Researcher: This site on Trm-112, a protein from Ascomycota, mixes nonpolar side chains with charged ones and exposed loop backbone. How does an antibody cover the greasy parts without leaving polar groups buried and unpaired?

The target is: MKVLTVNFLTCAVRGCRVSQSSSSLHFRDAELEKLELDFNPTFVRNILPRLDWDRLRATAQELGFPTISDTKPEGDGINETNLQDLHRLLLETEVVEGKLCCANCGHEYEIKDGIANFLLPSHLV

The starting Fv is: VH: QVQLVQSGAEVKKPGASVKVSCKAFGYTSTSYVIHWVRQAPGQGLEWVGWILISLGWTNYAQKFQGRVTMTRDTSISTAYMELSRLRSDDTAVYYCARVDSQRPKSIIWGQGTMVTVSS VL: DIQMTQSPSSVSASVGDRVTIACRASESVKTYLNWYQQRPGKAPQLLIYAASNLGSGVPSRFSGSGSGTDFTLTINSLQPEDFATYYCQQYYWSKATFGGGTKLEIK

Backbone model:
């Protein structure tokens, strides 16, 4: 599972979706693999407006990455350095084992072989 | 409690290479960065670079680009910094430091490794 | 790389004095700035992180302020143990840079 993918995920437990605002998912016990991809600054520039930046900052911290900016780069603040850093984090970082934990309800989704299991027991649907 | 223990002092000739080790104790996760910082005798601190232990990604100060290589062996919780084509002005104490990516409330430093480059 | 300029390079002061040290970045580092204290023969110790937050166990006589390009470290009642060299360090994005240091000498 790429870090980019996790940025758009929310908790699937029914109580989390109806009783509170966005229920963020957080990594626990993550094992990472890197992907080697050609640098694609155009793609990163195009996805940048769609990112939940607070989620991305939390993800970077959970995975042990160096601190990223507290604000999303915009306009003249976008440069090759921060596009390269985002390319590494979003596209070249894959979580192959671990858990996604909901900050609201505490439910844990297992990640195995790079695939997160979002199947829920019937009593949580 | 986390502790960083570095390899012992080294004496090298100009043109040689040196590899300094930094072993982490009391920590089982690979979700952290090791920074390398040096200090020449009587001089200020100089950032050399960092390595992300989980993935082995590195970033180096421009001054060291092409001469420094940082690696790690996660099986023994050890980071390495290798500096090649040594010159007399590379004589310094080399520190490793661990920065917690969640919140930088404290920083753990190794004891330092003296590298002396003399003809 | 972002350059950090520290001033003064050295300062002499008496116990009880207020001391202020300045650090300037060549471009904005927002609040991503640390201050370190280094005593002779010792590794550096974190004093201030994120421009203004006290590190673990740091006495309240130390304070940091500033954002963007201009930062200050203040010691409000200098103690004998504060004899040391002080460094600022930016950590904005993927690289870090130290200032040149300020040596604080006790009169």
């Amino acid at each position: 599972m790429k870090v980019l993918t996790v940025n758009f995920l929310t908790c699937a437990v029914r109580g989390c979706r109806v009783s509170q605002s966005s229920s963020s998912l957080h990594f626990r016990d993550a094992e990472l693999e890197k992907l080697e991809l050609d640098f694609n600054p155009t793609f990163v520039r195009n996805i940048l407006p769609r990112l939940d930046w607070d989620r991305l900052r939390a993800t970077a911290q959970e995975l042990g990455f160096p601190t990223i900016s507290d604000t999303k780069p915009e306009g003249d603040g976008i440069n090759e350095t921060n596009l390269q850093d985002l390319h590494r984090l979003l596209l070249e970082t894959e979580v192959v084992e671990g858990k996604l934990c909901c900050a609201n309800c505490g439910h844990e989704y297992e990640i195995k072989d790079g695939i997160a299991n979002f199947l829920l027991p019937s009593h949580l649907v | 409690q986390v502790q960083l223990v570095q390899s012992g002092a080294e004496v090298k000739k100009p043109g040689a290479s040196v590899k300094v080790s930094c072993k982490a104790f009391g920590y089982t996760s690979t979700s952290y960065v090791i920074h390398w910082v040096r200090q020449a005798p009587g001089q200020g601190l100089e950032w050399v670079g960092w390595i992300l232990i989980s993935l082995g990604w590195t970033n180096y100060a421009q001054k060291f680009q092409g001469r420094v290589t940082m690696t790690r062996d996660t099986s023994i919780s050890t980071a390495y910094m290798e500096l090649s084509r040594l010159r007399s002005d590379d004589t310094a104490v080399y520190y490793c430091a661990r920065v917690d990516s969640q919140r930088p409330k404290s920083i753990i430093w190794g004891q330092g490794t003296m590298v002396t480059v003399s003809s | 790389d972002i350059q950090m300029t520290q001033s003064p390079s050295s300062v002499s002061a008496s116990v009880g004095d207020r001391v202020t040290i300045a650090c300037r970045a060549s471009e904005s580092v927002k609040t991503y700035l640390n201050w370190y204290q280094q005593r002779p023969g010792k590794a550096p110790q974190l004093l201030i992180y994120a421009a203004s937050n006290l590190g673990s166990g740091v006495p309240s006589r130390f304070s940091g302020s500033g954002s963007g390009t201009d930062f200050t470290l203040t010691i409000n009642s200098l103690q004998p143990e504060d004899f040391a060299t002080y460094y600022c360090q930016q950590y904005y994005w993927s690289k870090a840079t130290f200032g040149g240091g300020t040596k604080l000498e006790i009169k």

Modeller: Every structure and binding effect here is computed, not measured. Numbering runs sequentially along each chain; binder residues carry VH or VL, and unprefixed ones belong to the target.

Researcher: The first step is VH W57Y, in CDR-H2.

Modeller: It is predicted to be beneficial. Tryptophan lies against K34, F65, R88, E92 and T93. Tyrosine keeps the packing on the first three and hydrogen-bonds to T93 and the backbone of R88 and E92. A ring with a hydroxyl seems to suit this partly polar patch, and the variant becomes the working design.

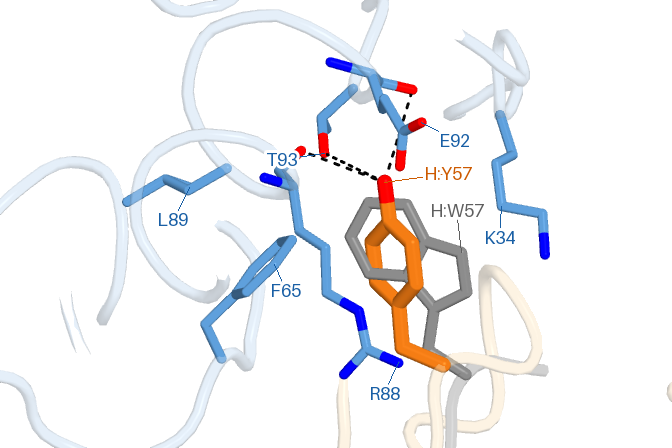
VH W57Y near K34, F65, R88, E92 and T93, with the old side chain gray, the new orange and target residues blue. Dashes in these pictures mark polar contacts in a single prediction; the text counts only contacts that most of the models share.

Researcher: What about VH S54M/Y57R?

Modeller: Computed binding drops sharply. The complex has no reliable placement, so new contacts are unknown. VH S54 only grazes L32 and L63, whereas VH Y57 is well engaged. Arginine there might be repelled by K34 and R88, but either edit could be responsible.

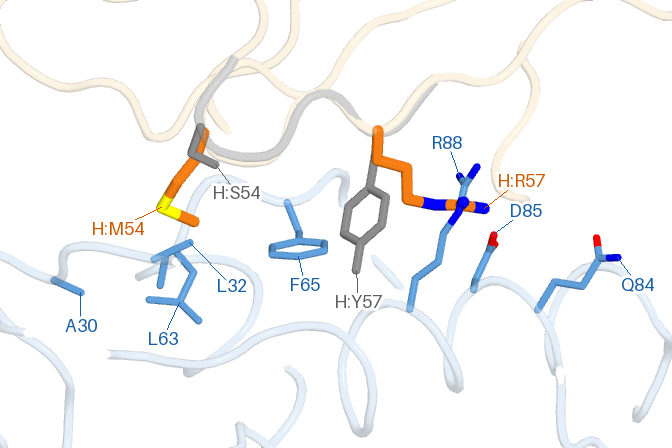
VH S54M/Y57R overlaid on the earlier pose, near L32, L63, F65 and R88.

Researcher: And VH Q102Y/VL Y92S, in the two CDR3 loops?

Modeller: That pair is expected to hurt. Tyrosine at VH 102 still touches Q61 but loses glutamine's hydrogen bond to its backbone, while serine at VL 92 gives up the packing against S69. Both losses may contribute.

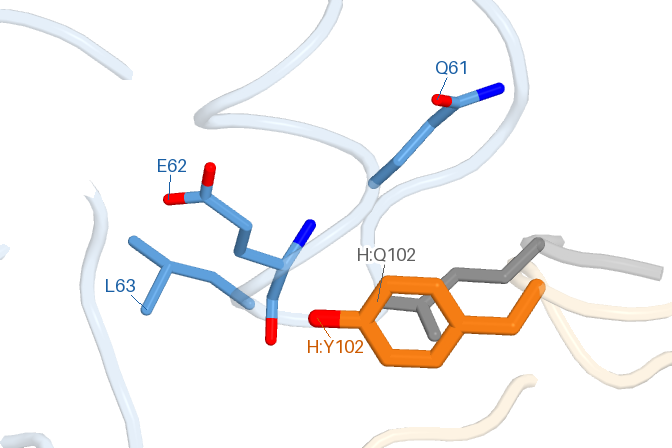
VH Q102Y beside Q61, E62 and L63.

Researcher: How does VH S31Y/Y57M fare?

Modeller: It is computed to be strongly unfavorable, with no dependable pose. Methionine lacks the ring and hydroxyl of VH Y57, and tyrosine may crowd the spot where VH S31, in CDR-H1, brushes E62, L63 and G64. Their effects can't be separated.

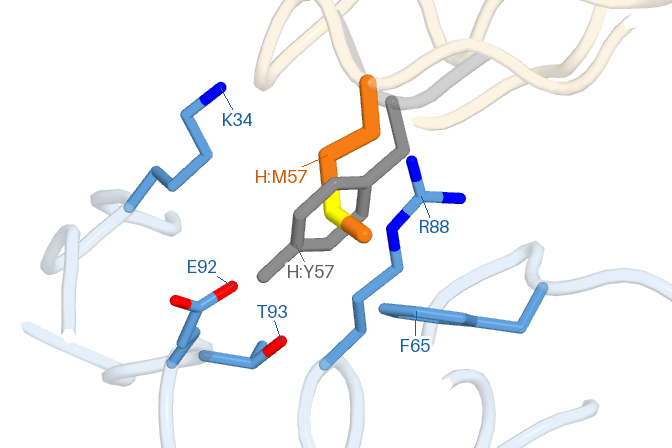
VH Y57M overlaid on the earlier pose, among K34, F65, R88, E92 and T93.

Researcher: Next is VH S31G/VL Y32K.

Modeller: Computed binding goes far down. Glycine, like serine, makes little contact. VL Y32, in CDR-L1, rests on T67 and S69 and bonds to the D70 backbone. Lysine keeps T67 and forms a salt bridge with D70, but sits near the positive R57, and VL K30 loses its bonds to S69 and T71. The new bridge apparently cannot offset the pair's costs.

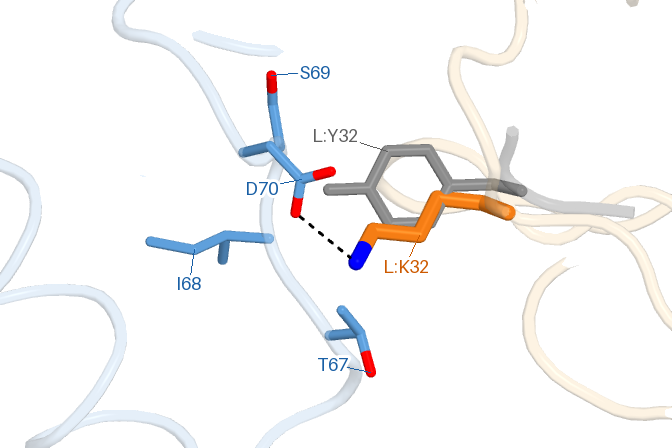
VL Y32K beside T67, I68, S69 and D70.

Researcher: What does VH Y57T/VL Y32R do?

Modeller: It is predicted to be highly deleterious. Two tyrosines that both pack and hydrogen-bond disappear together. Threonine probably reaches less far and arginine may meet R57, though there is no trustworthy structure to confirm either idea.

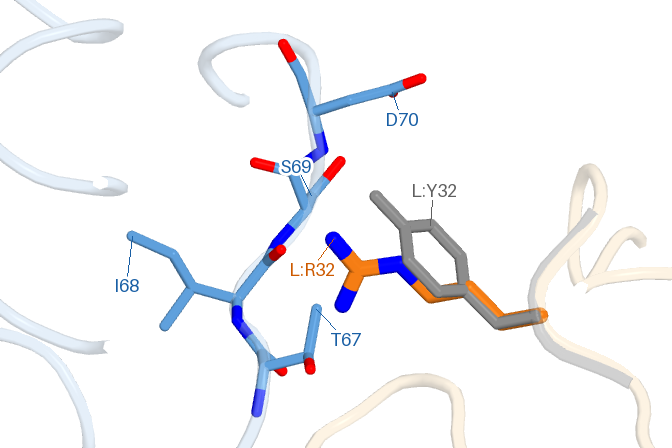
VL Y32R overlaid on the earlier pose, along T67 to D70.

Researcher: And VH L52D/S54Q, in CDR-H2?

Modeller: This is expected to hurt badly, and the binding geometry is unresolved. VH L52 normally leans on F65. Burying aspartate against that ring would plausibly be costly, although the glutamine may share the blame.

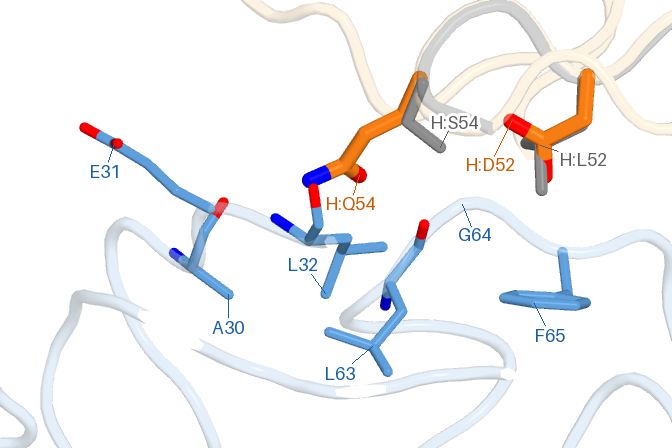
VH L52D/S54Q overlaid on the earlier pose, near L32, L63, G64 and F65.

Researcher: What about VH S54N alone?

Modeller: It is predicted to be neutral. Asparagine turns a glancing contact into a hydrogen bond with the L63 backbone, and VH L52 gains G64, but VL Y92 leaves S69. These shifts may cancel. The working design keeps serine.

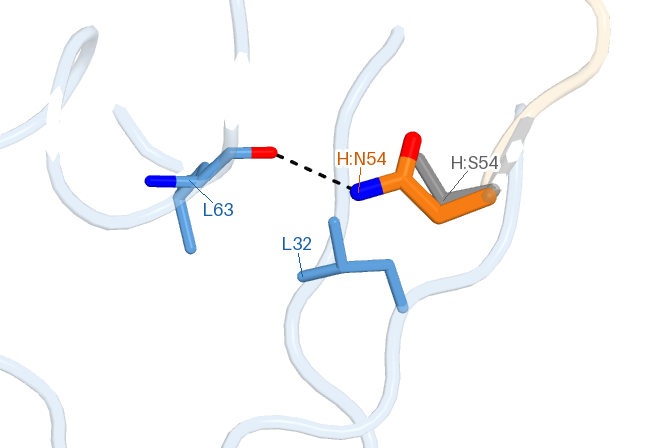
VH S54N beside L32 and L63.

Researcher: And VH Q102Y by itself?

Modeller: Computed binding falls steeply, leaving no credible pose. That suggests glutamine's bond to the Q61 backbone matters. The contacts don't explain why the edit does less harm alongside VL Y92S.

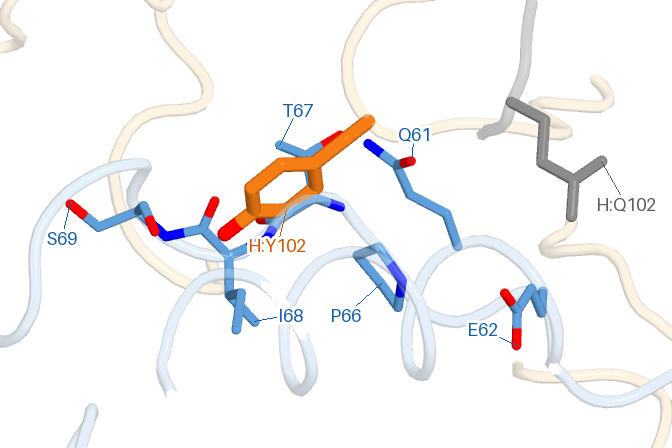
VH Q102Y overlaid on the earlier pose, near Q61, E62 and P66 to S69.

Researcher: The next step is VH L55Q.

Modeller: That is computed to be very unfavorable. Leucine nestles against the strand residues L32, E33, K34 and T93, as well as F65. The variant can't be placed reliably, but a polar amide is presumably a poor substitute in such close packing.

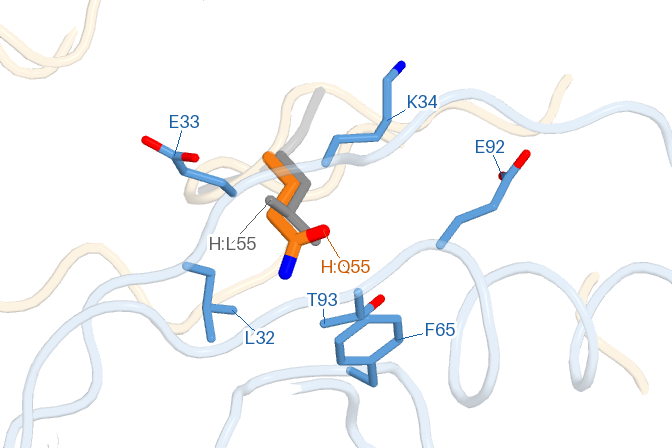
VH L55Q overlaid on the earlier pose, among L32, E33, K34, F65 and T93.

Researcher: How about VH S31I?

Modeller: It is predicted to be severely deleterious, with no settled pose. Serine hardly touches the target, so lost contacts explain little. A branched, nonpolar side chain may fit badly beside the backbone around L63 and G64.

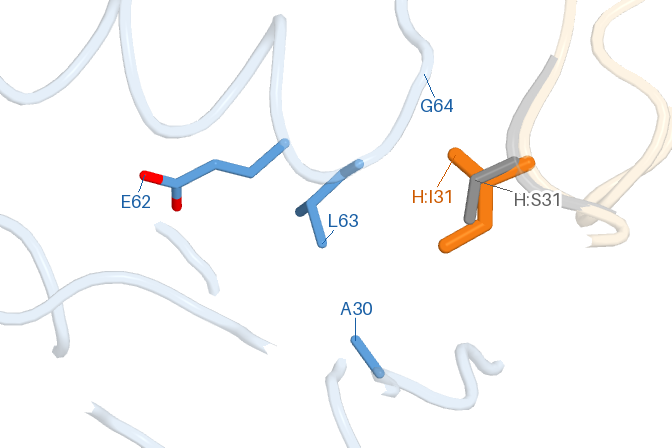
VH S31I overlaid on the earlier pose, near A30, E62, L63 and G64.

Researcher: What happens with VL W93V, in CDR-L3?

Modeller: Computed binding goes down a long way. Tryptophan spans W53, I68, S69, P73, N82, D85 and L86, while valine holds no lasting contact, probably being too short. Some VH contacts vanish too, including VH L55 against F65.

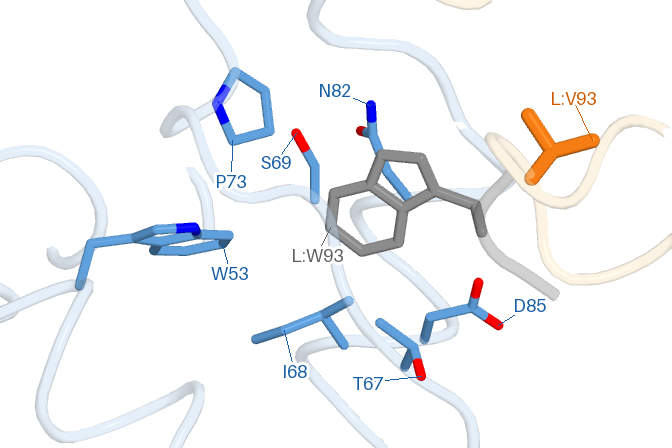
VL W93V among W53, I68, S69, P73, N82 and D85.

Researcher: And VH S31N/VL K30S?

Modeller: Together they are expected to help. Asparagine bonds to the A30 backbone and packs against L63, which serine only skims. At VL 30, lysine's salt bridge with D70 and bonds to S69 and T71 give way to a hydrogen bond with D70. VH Y57 also trades its earlier hydrogen bonds for one to the E92 side chain. The amide may supply pairing that isoleucine cannot, but neither edit is isolated. Both enter the working design.

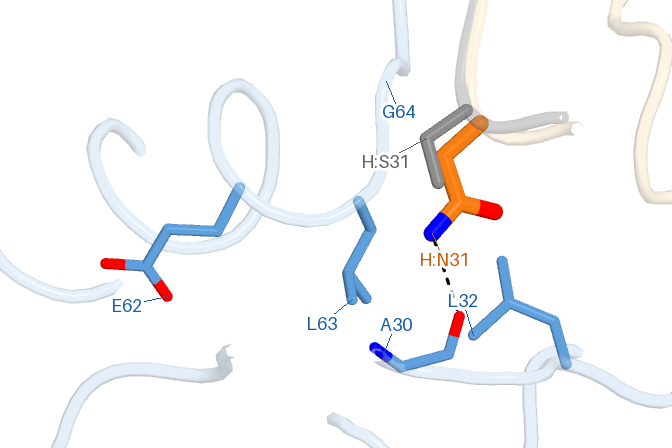
VH S31N near A30, L32, E62, L63 and G64.

Researcher: What about VH V33Q/K105E?

Modeller: Computed binding goes up. Valine at VH 33 touches P66, whereas glutamine bonds to the backbone of G64 and F65. VH S101 also engages Q61 and G64, and VL Y91 bonds to T67. VH 105 has no stable target contact before or after, so backbone pairing is the visible explanation, though the charge reversal could act indirectly. Both edits are kept.

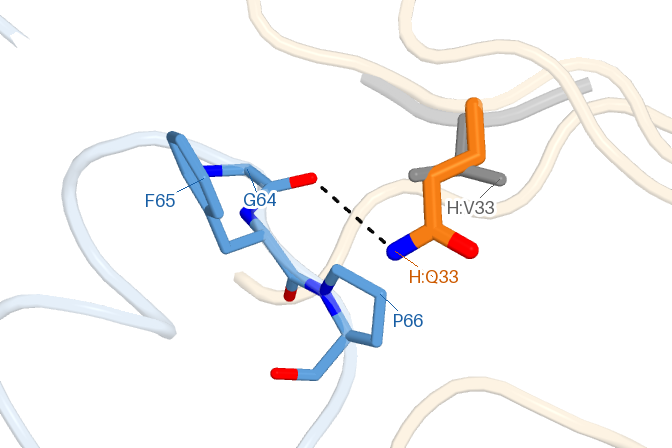
VH V33Q beside G64, F65 and P66.

Researcher: Which design comes out best overall?

Modeller: The one carrying VH S31N/V33Q/W57Y/K105E and VL K30S. Its predicted binding is far better than the start's, and its interface is confidently modelled.

Its sequence is: VH: QVQLVQSGAEVKKPGASVKVSCKAFGYTSTNYQIHWVRQAPGQGLEWVGWILISLGYTNYAQKFQGRVTMTRDTSISTAYMELSRLRSDDTAVYYCARVDSQRPESIIWGQGTMVTVSS VL: DIQMTQSPSSVSASVGDRVTIACRASESVSTYLNWYQQRPGKAPQLLIYAASNLGSGVPSRFSGSGSGTDFTLTINSLQPEDFATYYCQQYYWSKATFGGGTKLEIK

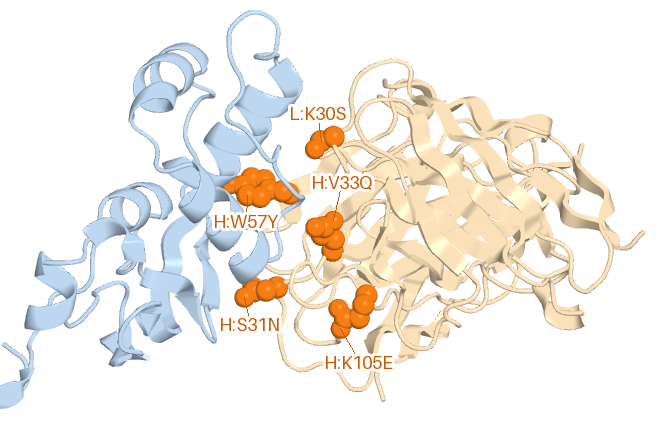
The final complex, with the target pale blue, the binder pale orange and side chains that differ from the start as orange spheres.

Researcher: So what does this target want from a binder?

Modeller: The predictions favor aromatic and nonpolar anchors: tryptophan at VL 93, leucine at VH 55, and tyrosines that pack and hydrogen-bond at VH 57 and VL 32, with VH W50 and VH L52 covering P66 and F65. Around these, they favor amides able to pair with exposed backbone, at VH 31, VH 33 and VH 102. The evidence for VL Y32, VH L52, VH N31 and VH Q33 comes from paired edits, and for VH W50 from contacts alone. VH 54 accepts serine or asparagine. The predictions disfavor shrinking VL W93, making VH L55 polar, and putting isoleucine at VH 31 or tyrosine at VH 102; less certainly, they also disfavor replacing the anchors with charged side chains.